Researcher: The surface this nanobody covers is a mostly helical patch on the J domain of the chaperone DnaJ from Thermotoga sp.

Target: DYYEILGVPRDATQEEIKRAYKRLVKEWHPDRHPENRKEAEQRFKEIQEAYEVLSDPQKRAMYDRFG

Starting nanobody: EVQLVESGGGLVQPGGSLTLSCAASGFSYSDDLMAWYRQAPGKKRELVAAISNAGNTAYMDSVKGRFTISRDNAKNSVYLQMNSLRAEDTAVYYCARIDYKFFRASSWGQGTLVTVSS

Predicted complex (target, then binder):
């Protein structure tokens, strides 16, 4: 669930989604996790994928209806 | 090779109706979303309506109650019934095949022009 990946509620505003994304990409950047780089890269990718959908109002509407 | 062909566009007066059709070939779209988008001159292409294989639908707010999307899987076709047309509905309408993971358009048709004018 993309909302769970970003740690935001389903009714989050676009501003809240952007703020959560910015925080999470800084936290999970692979360079910050040299001992767990592979796991961090996976988490980082999941965060980016969730943001692609939830940051676009039209894609988010489709996700909420069909996802 | 995937091909989507839109038809049914034309000139119509405000308050009028049109039916757009989208014929698909080169794939079975049983698992994908199908959607209508539109693009007015100088504006971004915007989602109008979408329909799943199971027939579940979604509409942009400005067209709810006026437009109806439907599909005929046996004919590999998707339709958009447009009623109570307004000048702001003037645009090129595109049929699109949408993946449901990222909701990206993977295939587009050539578009059909709808003009709503007196």
């Amino acid at each position: 669930d993309y909302y769970e990946i970003l740690g935001v509620p389903r009714d989050a505003t676009q501003e809240e989604i952007k703020r959560a994304y910015k925080r999470l990409v800084k936290e999970w950047h692979p360079d910050r996790h040299p001992e767990n780089r592979k796991e961090a890269e996976q988490r980082f990718k999941e965060i980016q994928e969730a943001y692609e959908v939830l940051s676009d109002p039209q894609k988010r509407a489709m996700y909420d209806r069909f996802g | 090779e995937v091909q989507l062909v839109e038809s049914g566009g034309g000139l119509v007066q405000p308050g009028g109706s049109l039916t757009l059709s989208c014929a698909a070939s080169g794939f079975s779209y049983s698992d994908d979303l199908m959607a209508w988008y539109r693009q007015a001159p100088g504006k971004k292409r915007e989602l109008v309506a979408a329909i799943s294989n199971a027939g579940n639908t979604a509409y942009m707010d400005s067209v709810k109650g006026r437009f109806t999307i439907s599909r005929d899987n046996a004919k590999n076709s998707v339709y958009l019934q447009m009623n109570s047309l307004r000048a702001e509905d003037t645009a090129v309408y595109y049929c699109a095949r949408i993946d449901y993971k990222f909701f990206r358009a993977s295939s587009w048709g050539q578009g059909t022009l709808v003009t709503v004018s007196s």

Modeller: All structures and binding outcomes here are computed, and none is measured. Numbering is sequential along each chain, with no antibody scheme. The patch mixes hydrophobic target residues, including Met62 and Phe66, with charged ones. Every mutation is in the nanobody.

Researcher: What about p.Phe102Glu, p.Phe103Thr and p.Arg104Lys in CDR3? Phe102 touches target Glu49 and Glu52, Phe103 lies against target Val53, Lys59, Met62 and Tyr63, and Arg104 forms a salt bridge with target Glu52.

Modeller: This mutant is a far poorer predicted binder than the start and cannot be placed reliably. Losing two rings and putting an acid beside the target's glutamates may both hurt.

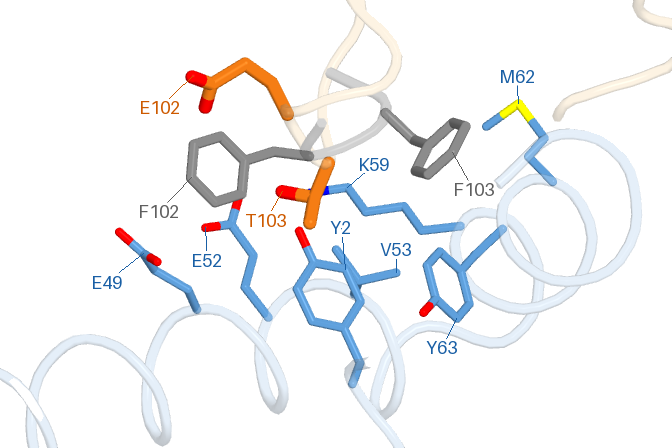
Mutations p.Phe103Thr and p.Phe102Glu on the earlier pose, with old side chains gray, new ones orange and target residues, including Glu49 and Met62, blue. Only one of the repeated predictions is pictured each time, with dashes for its possible hydrogen bonds; the description keeps to bonds found in a majority of the models.

Researcher: And p.Leu33Lys, p.Ser52Phe and p.Phe103Tyr? The nanobody's Leu33 and Ser52 both touch target Phe66.

Modeller: It is expected to be a much weaker binder. Its position is uncertain, but charge or bulk beside target Phe66 may be responsible.

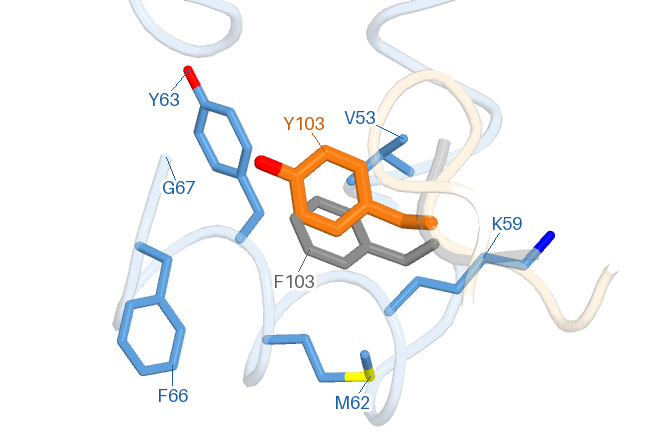
Mutation p.Phe103Tyr with target Val53, Met62 and Tyr63.

Researcher: What about p.Leu33Val alone, at that CDR1 contact?

Modeller: Predicted binding is about unchanged, so the start stays. Valine still reaches target Phe66, suggesting that a smaller hydrophobic group suffices.

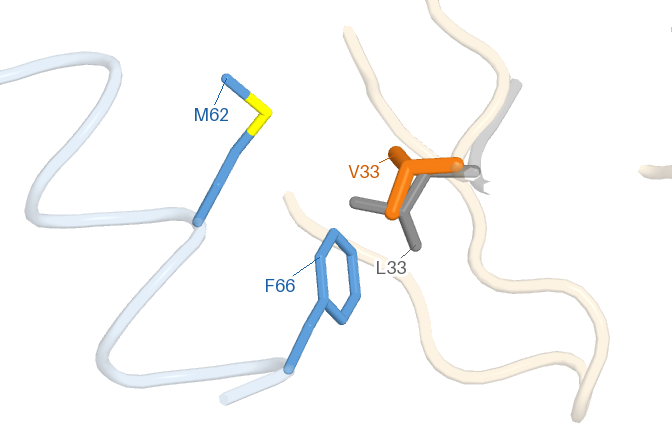
Mutation p.Leu33Val with target Met62 and Phe66.

Researcher: And p.Asn56Ser, p.Phe102Tyr and p.Phe103Ser? Alongside those two CDR3 rings, this changes Asn56, which only grazes target Arg65 and Phe66.

Modeller: That gives a far poorer predicted binder, with no dependable placement. Serine probably cannot cover the surface under Phe103, though its effect is not isolated.

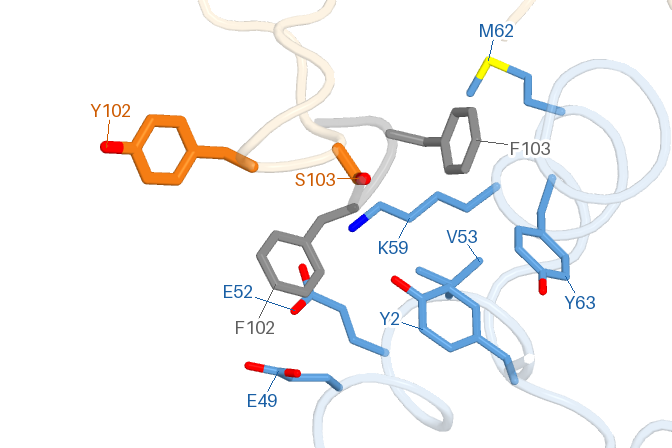
Mutations p.Phe103Ser and p.Phe102Tyr on the earlier pose, with target Glu49, Met62 and Tyr63.

Researcher: What does p.Ala58Leu do? This CDR2 alanine touches target Arg65 and Phe66.

Modeller: It makes a better predicted binder, now the best design so far. Leucine keeps both contacts and adds target Ala61 and Met62, probably filling space that alanine leaves empty.

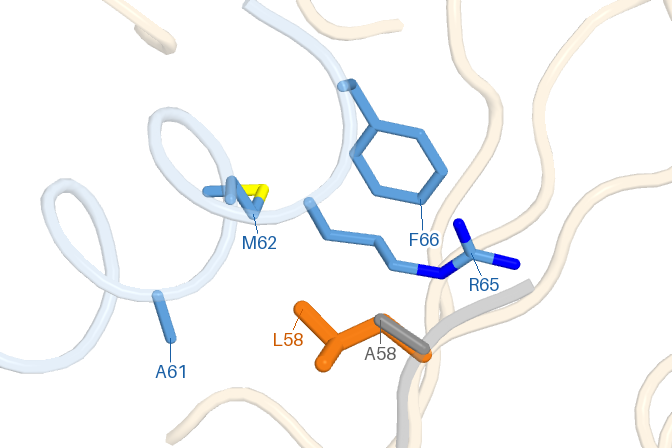
Mutation p.Ala58Leu with target Ala61, Met62, Arg65 and Phe66.

Researcher: From there, p.Leu33Phe, p.Leu58Trp and p.Phe102His? Both leucines touch target Phe66, and Phe102 now rests on target Glu49 alone.

Modeller: A much weaker binder is expected. Phe33 adds target Met62 and Trp58 adds target Gln58, but the nanobody's Ala50 and Tyr100 lose target Phe66. The larger rings may displace their neighbours.

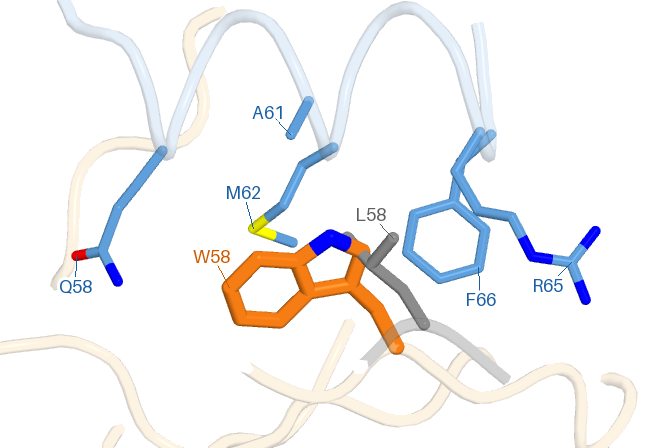
Mutation p.Leu58Trp with target Gln58, Met62 and Phe66.

Researcher: And p.Ser52Phe with p.Arg104His, changing the serine on target Phe66 and the arginine paired with target Glu52?

Modeller: The mutant is a far poorer predicted binder. Phe52 spreads over target Met62, Arg65 and Phe66, while the nanobody's Leu33 and Ala50 lose that ring. His104 touches target Lys59 and makes no salt bridge. Crowding and lost charge pairing could both contribute.

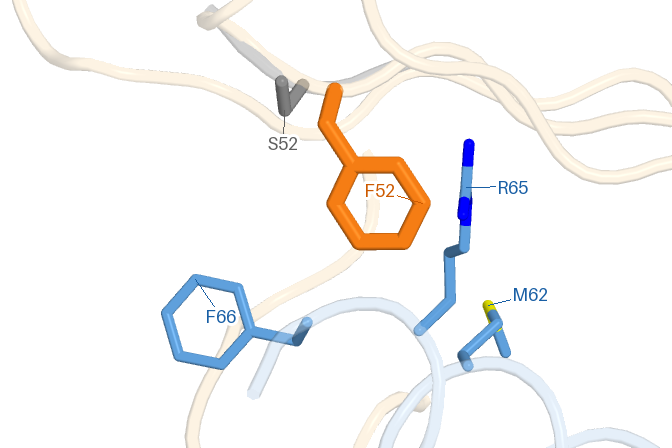
Mutation p.Ser52Phe with target Met62, Arg65 and Phe66.

Researcher: How about p.Ile98Val and p.Arg104Asn? Ile98 in CDR3 touches target Met62, and Arg104, besides its salt bridge, sits near the positive target Lys59.

Modeller: It is a comparable predicted binder, and neither mutation is kept. Val98 holds the same contact, and Asn104 hydrogen-bonds to target Glu52 and Lys59. Those bonds and reduced repulsion may offset the lost bridge.

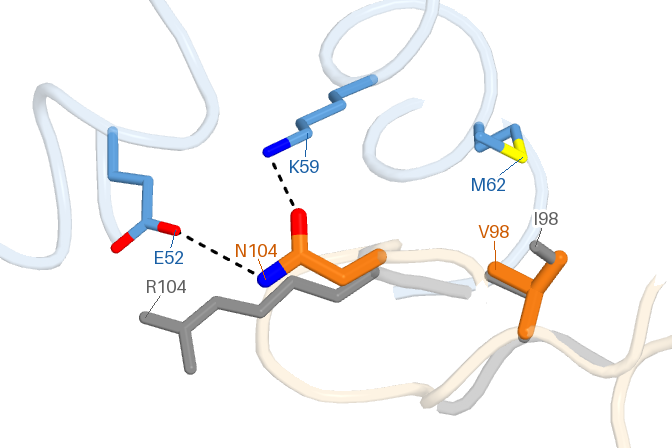
Mutations p.Arg104Asn and p.Ile98Val with target Glu52, Lys59 and Met62.

Researcher: What if p.Ile98Val and p.Arg104Asn come with p.Ser52Ile, beside target Phe66?

Modeller: Predicted binding again roughly matches the best design so far, which stays. Ile52 touches target Phe66, and Asn104 bonds only to target Lys59. Isoleucine seems to fit where phenylalanine may crowd.

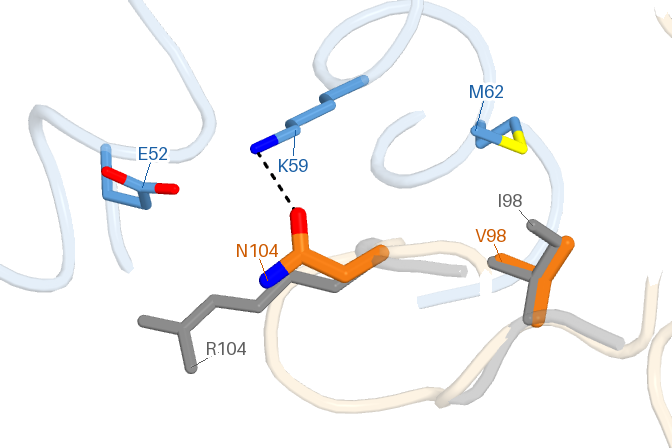
Mutations p.Arg104Asn and p.Ile98Val in this mutant, with target Glu52, Lys59 and Met62.

Researcher: And p.Asn56Asp with p.Phe102Leu? Asn56 skims target Arg65 and Phe66, while Phe102 contacts target Glu49.

Modeller: This is expected to be a stronger binder, and both mutations carry forward. Asp56 rests against target Arg65, Leu102 reaches target Glu49, Glu52 and Val53, and the nanobody's Lys101 gains a salt bridge to target Glu49. Better charge matching and a closer fit may share the credit.

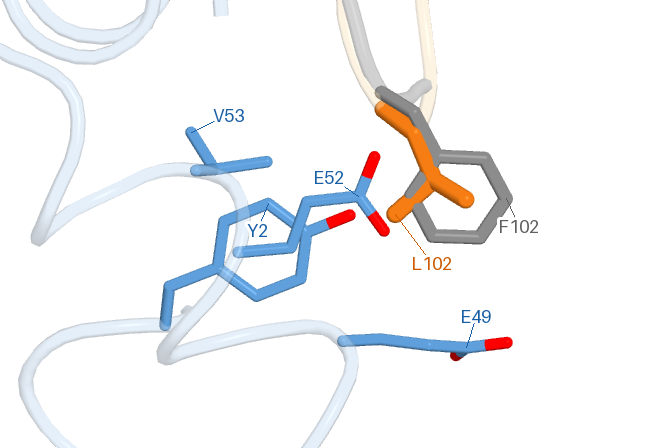
Mutation p.Phe102Leu with target Glu49, Glu52 and Val53.

Researcher: What of p.Thr57Ala, p.Ile98Val and p.Tyr100Arg? Thr57 makes a backbone hydrogen bond to target Arg65, Ile98 touches target Met62, and Tyr100 touches target Phe66.

Modeller: Together they give a better predicted binder, and all are kept. Ala57 and Val98 preserve the old contacts. Arg100 lies against target Phe66 and also hydrogen-bonds to its backbone, a plausible source of the gain, though no mutant isolates it.

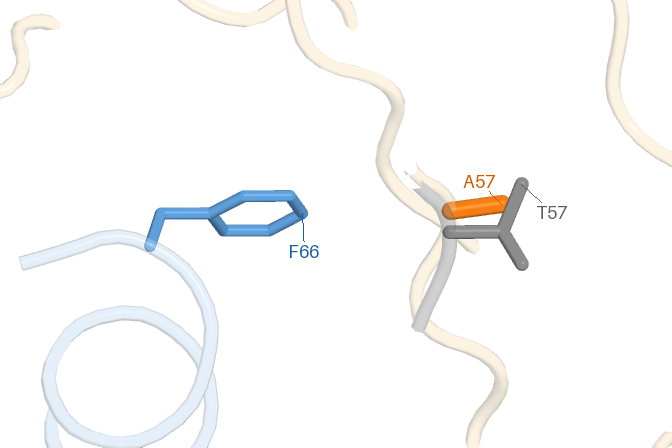
Mutation p.Thr57Ala with target Phe66.

Researcher: And p.Leu58Met, p.Lys101Trp and p.Phe103Trp? Leu58 and Phe103 both touch target Met62. Lys101 has its salt bridge and a backbone bond to target Tyr2.

Modeller: The result is a poorer predicted binder. Met58 keeps leucine's contacts and Trp103 adds target Phe66 and Gly67, but Trp101 forfeits the bridge and the nanobody's Ala50 loses target Phe66. Extra bulk apparently fails to compensate.

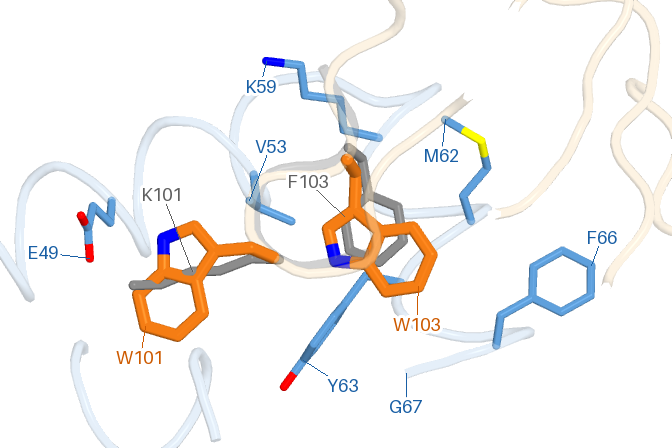
Mutations p.Phe103Trp and p.Lys101Trp with target Glu49, Met62 and Phe66.

Researcher: How about p.Ser52Ile, p.Ala57Phe and p.Phe103Leu? Ser52 touches target Phe66, Ala57 bonds to target Arg65, and Phe103 covers target Val53, Lys59, Met62 and Tyr63.

Modeller: It is expected to be a much weaker binder, and no trustworthy arrangement emerges. Since Ile52 is tolerated in another mutant, suspicion falls on the ring added at 57 or removed at 103.

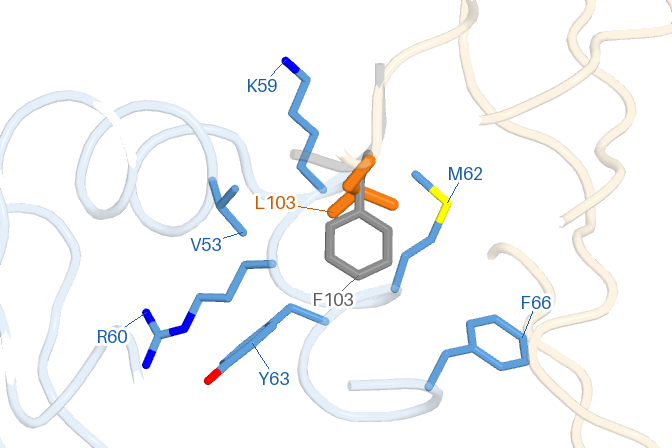
Mutation p.Phe103Leu on the earlier pose, with target Val53, Met62 and Tyr63.

Researcher: And p.Leu33Phe, p.Asp56Trp and p.Lys101Pro? Leu33 touches target Phe66, Asp56 now just brushes target Arg65 and Phe66, and Lys101 pairs with target Glu49.

Modeller: This one is a far poorer predicted binder. Phe33 and Trp56 gain no contacts. Pro101 keeps the backbone bond to target Tyr2 but loses the bridge, and Arg100 loses its bond to target Phe66. Those polar losses may matter, as may proline's rigidity.

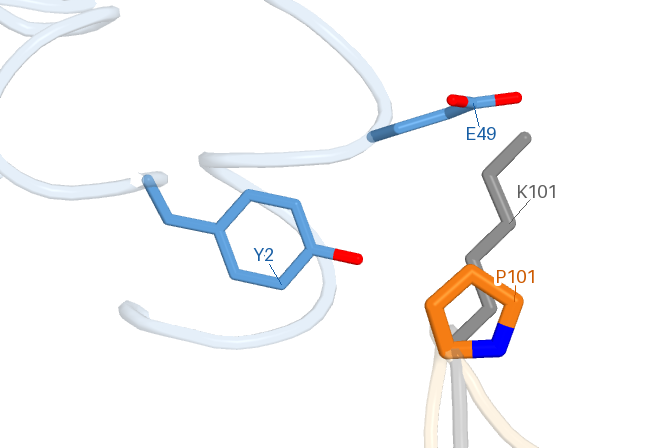
Mutation p.Lys101Pro with target Tyr2 and Glu49.

Researcher: What about p.Ser52Arg, p.Leu58His and p.Phe103Tyr? Ser52 and Leu58 share target Phe66, while Leu58 and Phe103 share target Met62.

Modeller: A weaker binder is expected. Arg52 and Tyr103 keep the old contacts, and Asp56 gains a salt bridge to target Arg65, but His58 loses target Ala61 and Met62. The lost hydrophobic packing may outweigh the bridge.

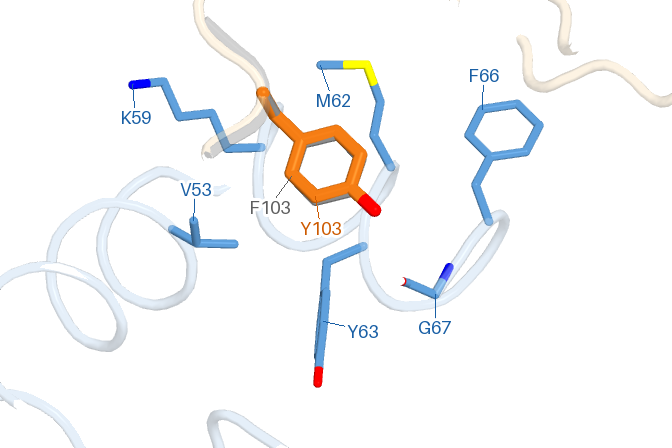
Mutation p.Phe103Tyr with target Val53, Lys59, Met62 and Tyr63.

Researcher: And p.Ala57Thr, p.Lys101Arg and p.Arg104His? The old residues bond to target Arg65, Glu49 and Glu52, respectively.

Modeller: It is a poorer predicted binder than the best design so far. Thr57 and Arg101 preserve their bonds, while His104 trades the salt bridge to target Glu52 for a hydrogen bond and packing. That may cost something, but Asn104 is tolerated without a bridge, so the contacts don't fully explain it.

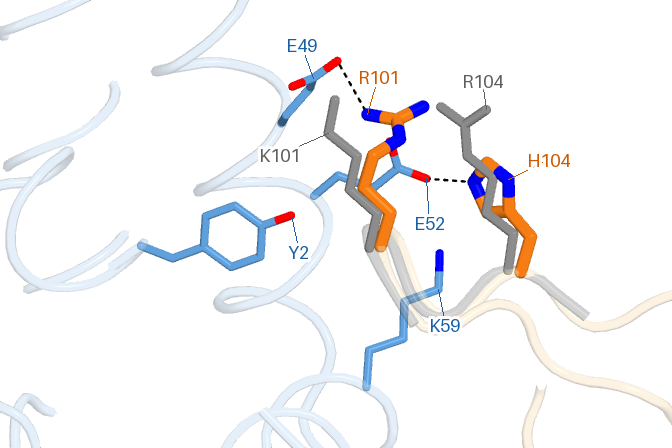
Mutations p.Lys101Arg and p.Arg104His with target Tyr2, Glu49, Glu52 and Lys59.

Researcher: Which design is best overall?

Modeller: The one carrying p.Asn56Asp, p.Thr57Ala, p.Ala58Leu, p.Ile98Val, p.Tyr100Arg and p.Phe102Leu. It is a far better predicted binder than the start, with a confidently modelled interface.

Final nanobody: EVQLVESGGGLVQPGGSLTLSCAASGFSYSDDLMAWYRQAPGKKRELVAAISNAGDALYMDSVKGRFTISRDNAKNSVYLQMNSLRAEDTAVYYCARVDRKLFRASSWGQGTLVTVSS

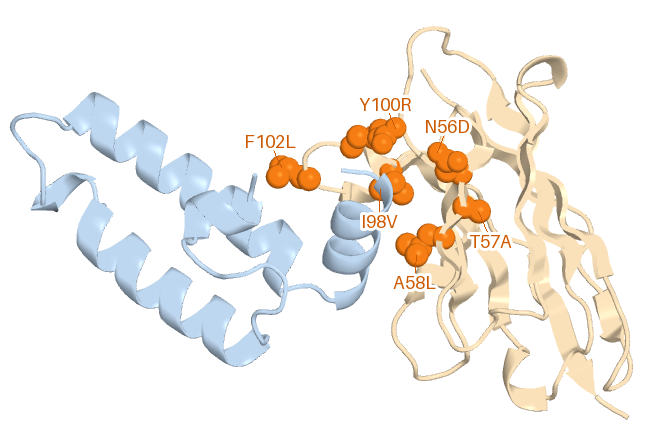
The final complex, with the target pale blue, the nanobody pale orange and side chains that differ from the start as orange spheres.

Researcher: What does this target want from a binder?

Modeller: The predictions favor compact side chains around target Met62 and Phe66: leucine at nanobody position 58, leucine or valine at 33, and valine or isoleucine at 98, alongside the unvaried Leu47 and Ala50. They favor keeping Phe103, since every mutant replacing it fares worse, although each carries other mutations too.

For the polar contacts, they favor Lys101 facing target Glu49, arginine or asparagine at 104 near target Glu52 and Lys59, Arg100 at the backbone of target Phe66, and Asp56 near target Arg65, which arrives together with leucine at 102. Judging from combined mutations, they discourage large rings at nanobody positions 33, 52, 57 and 58, and losing the positive charge at 101.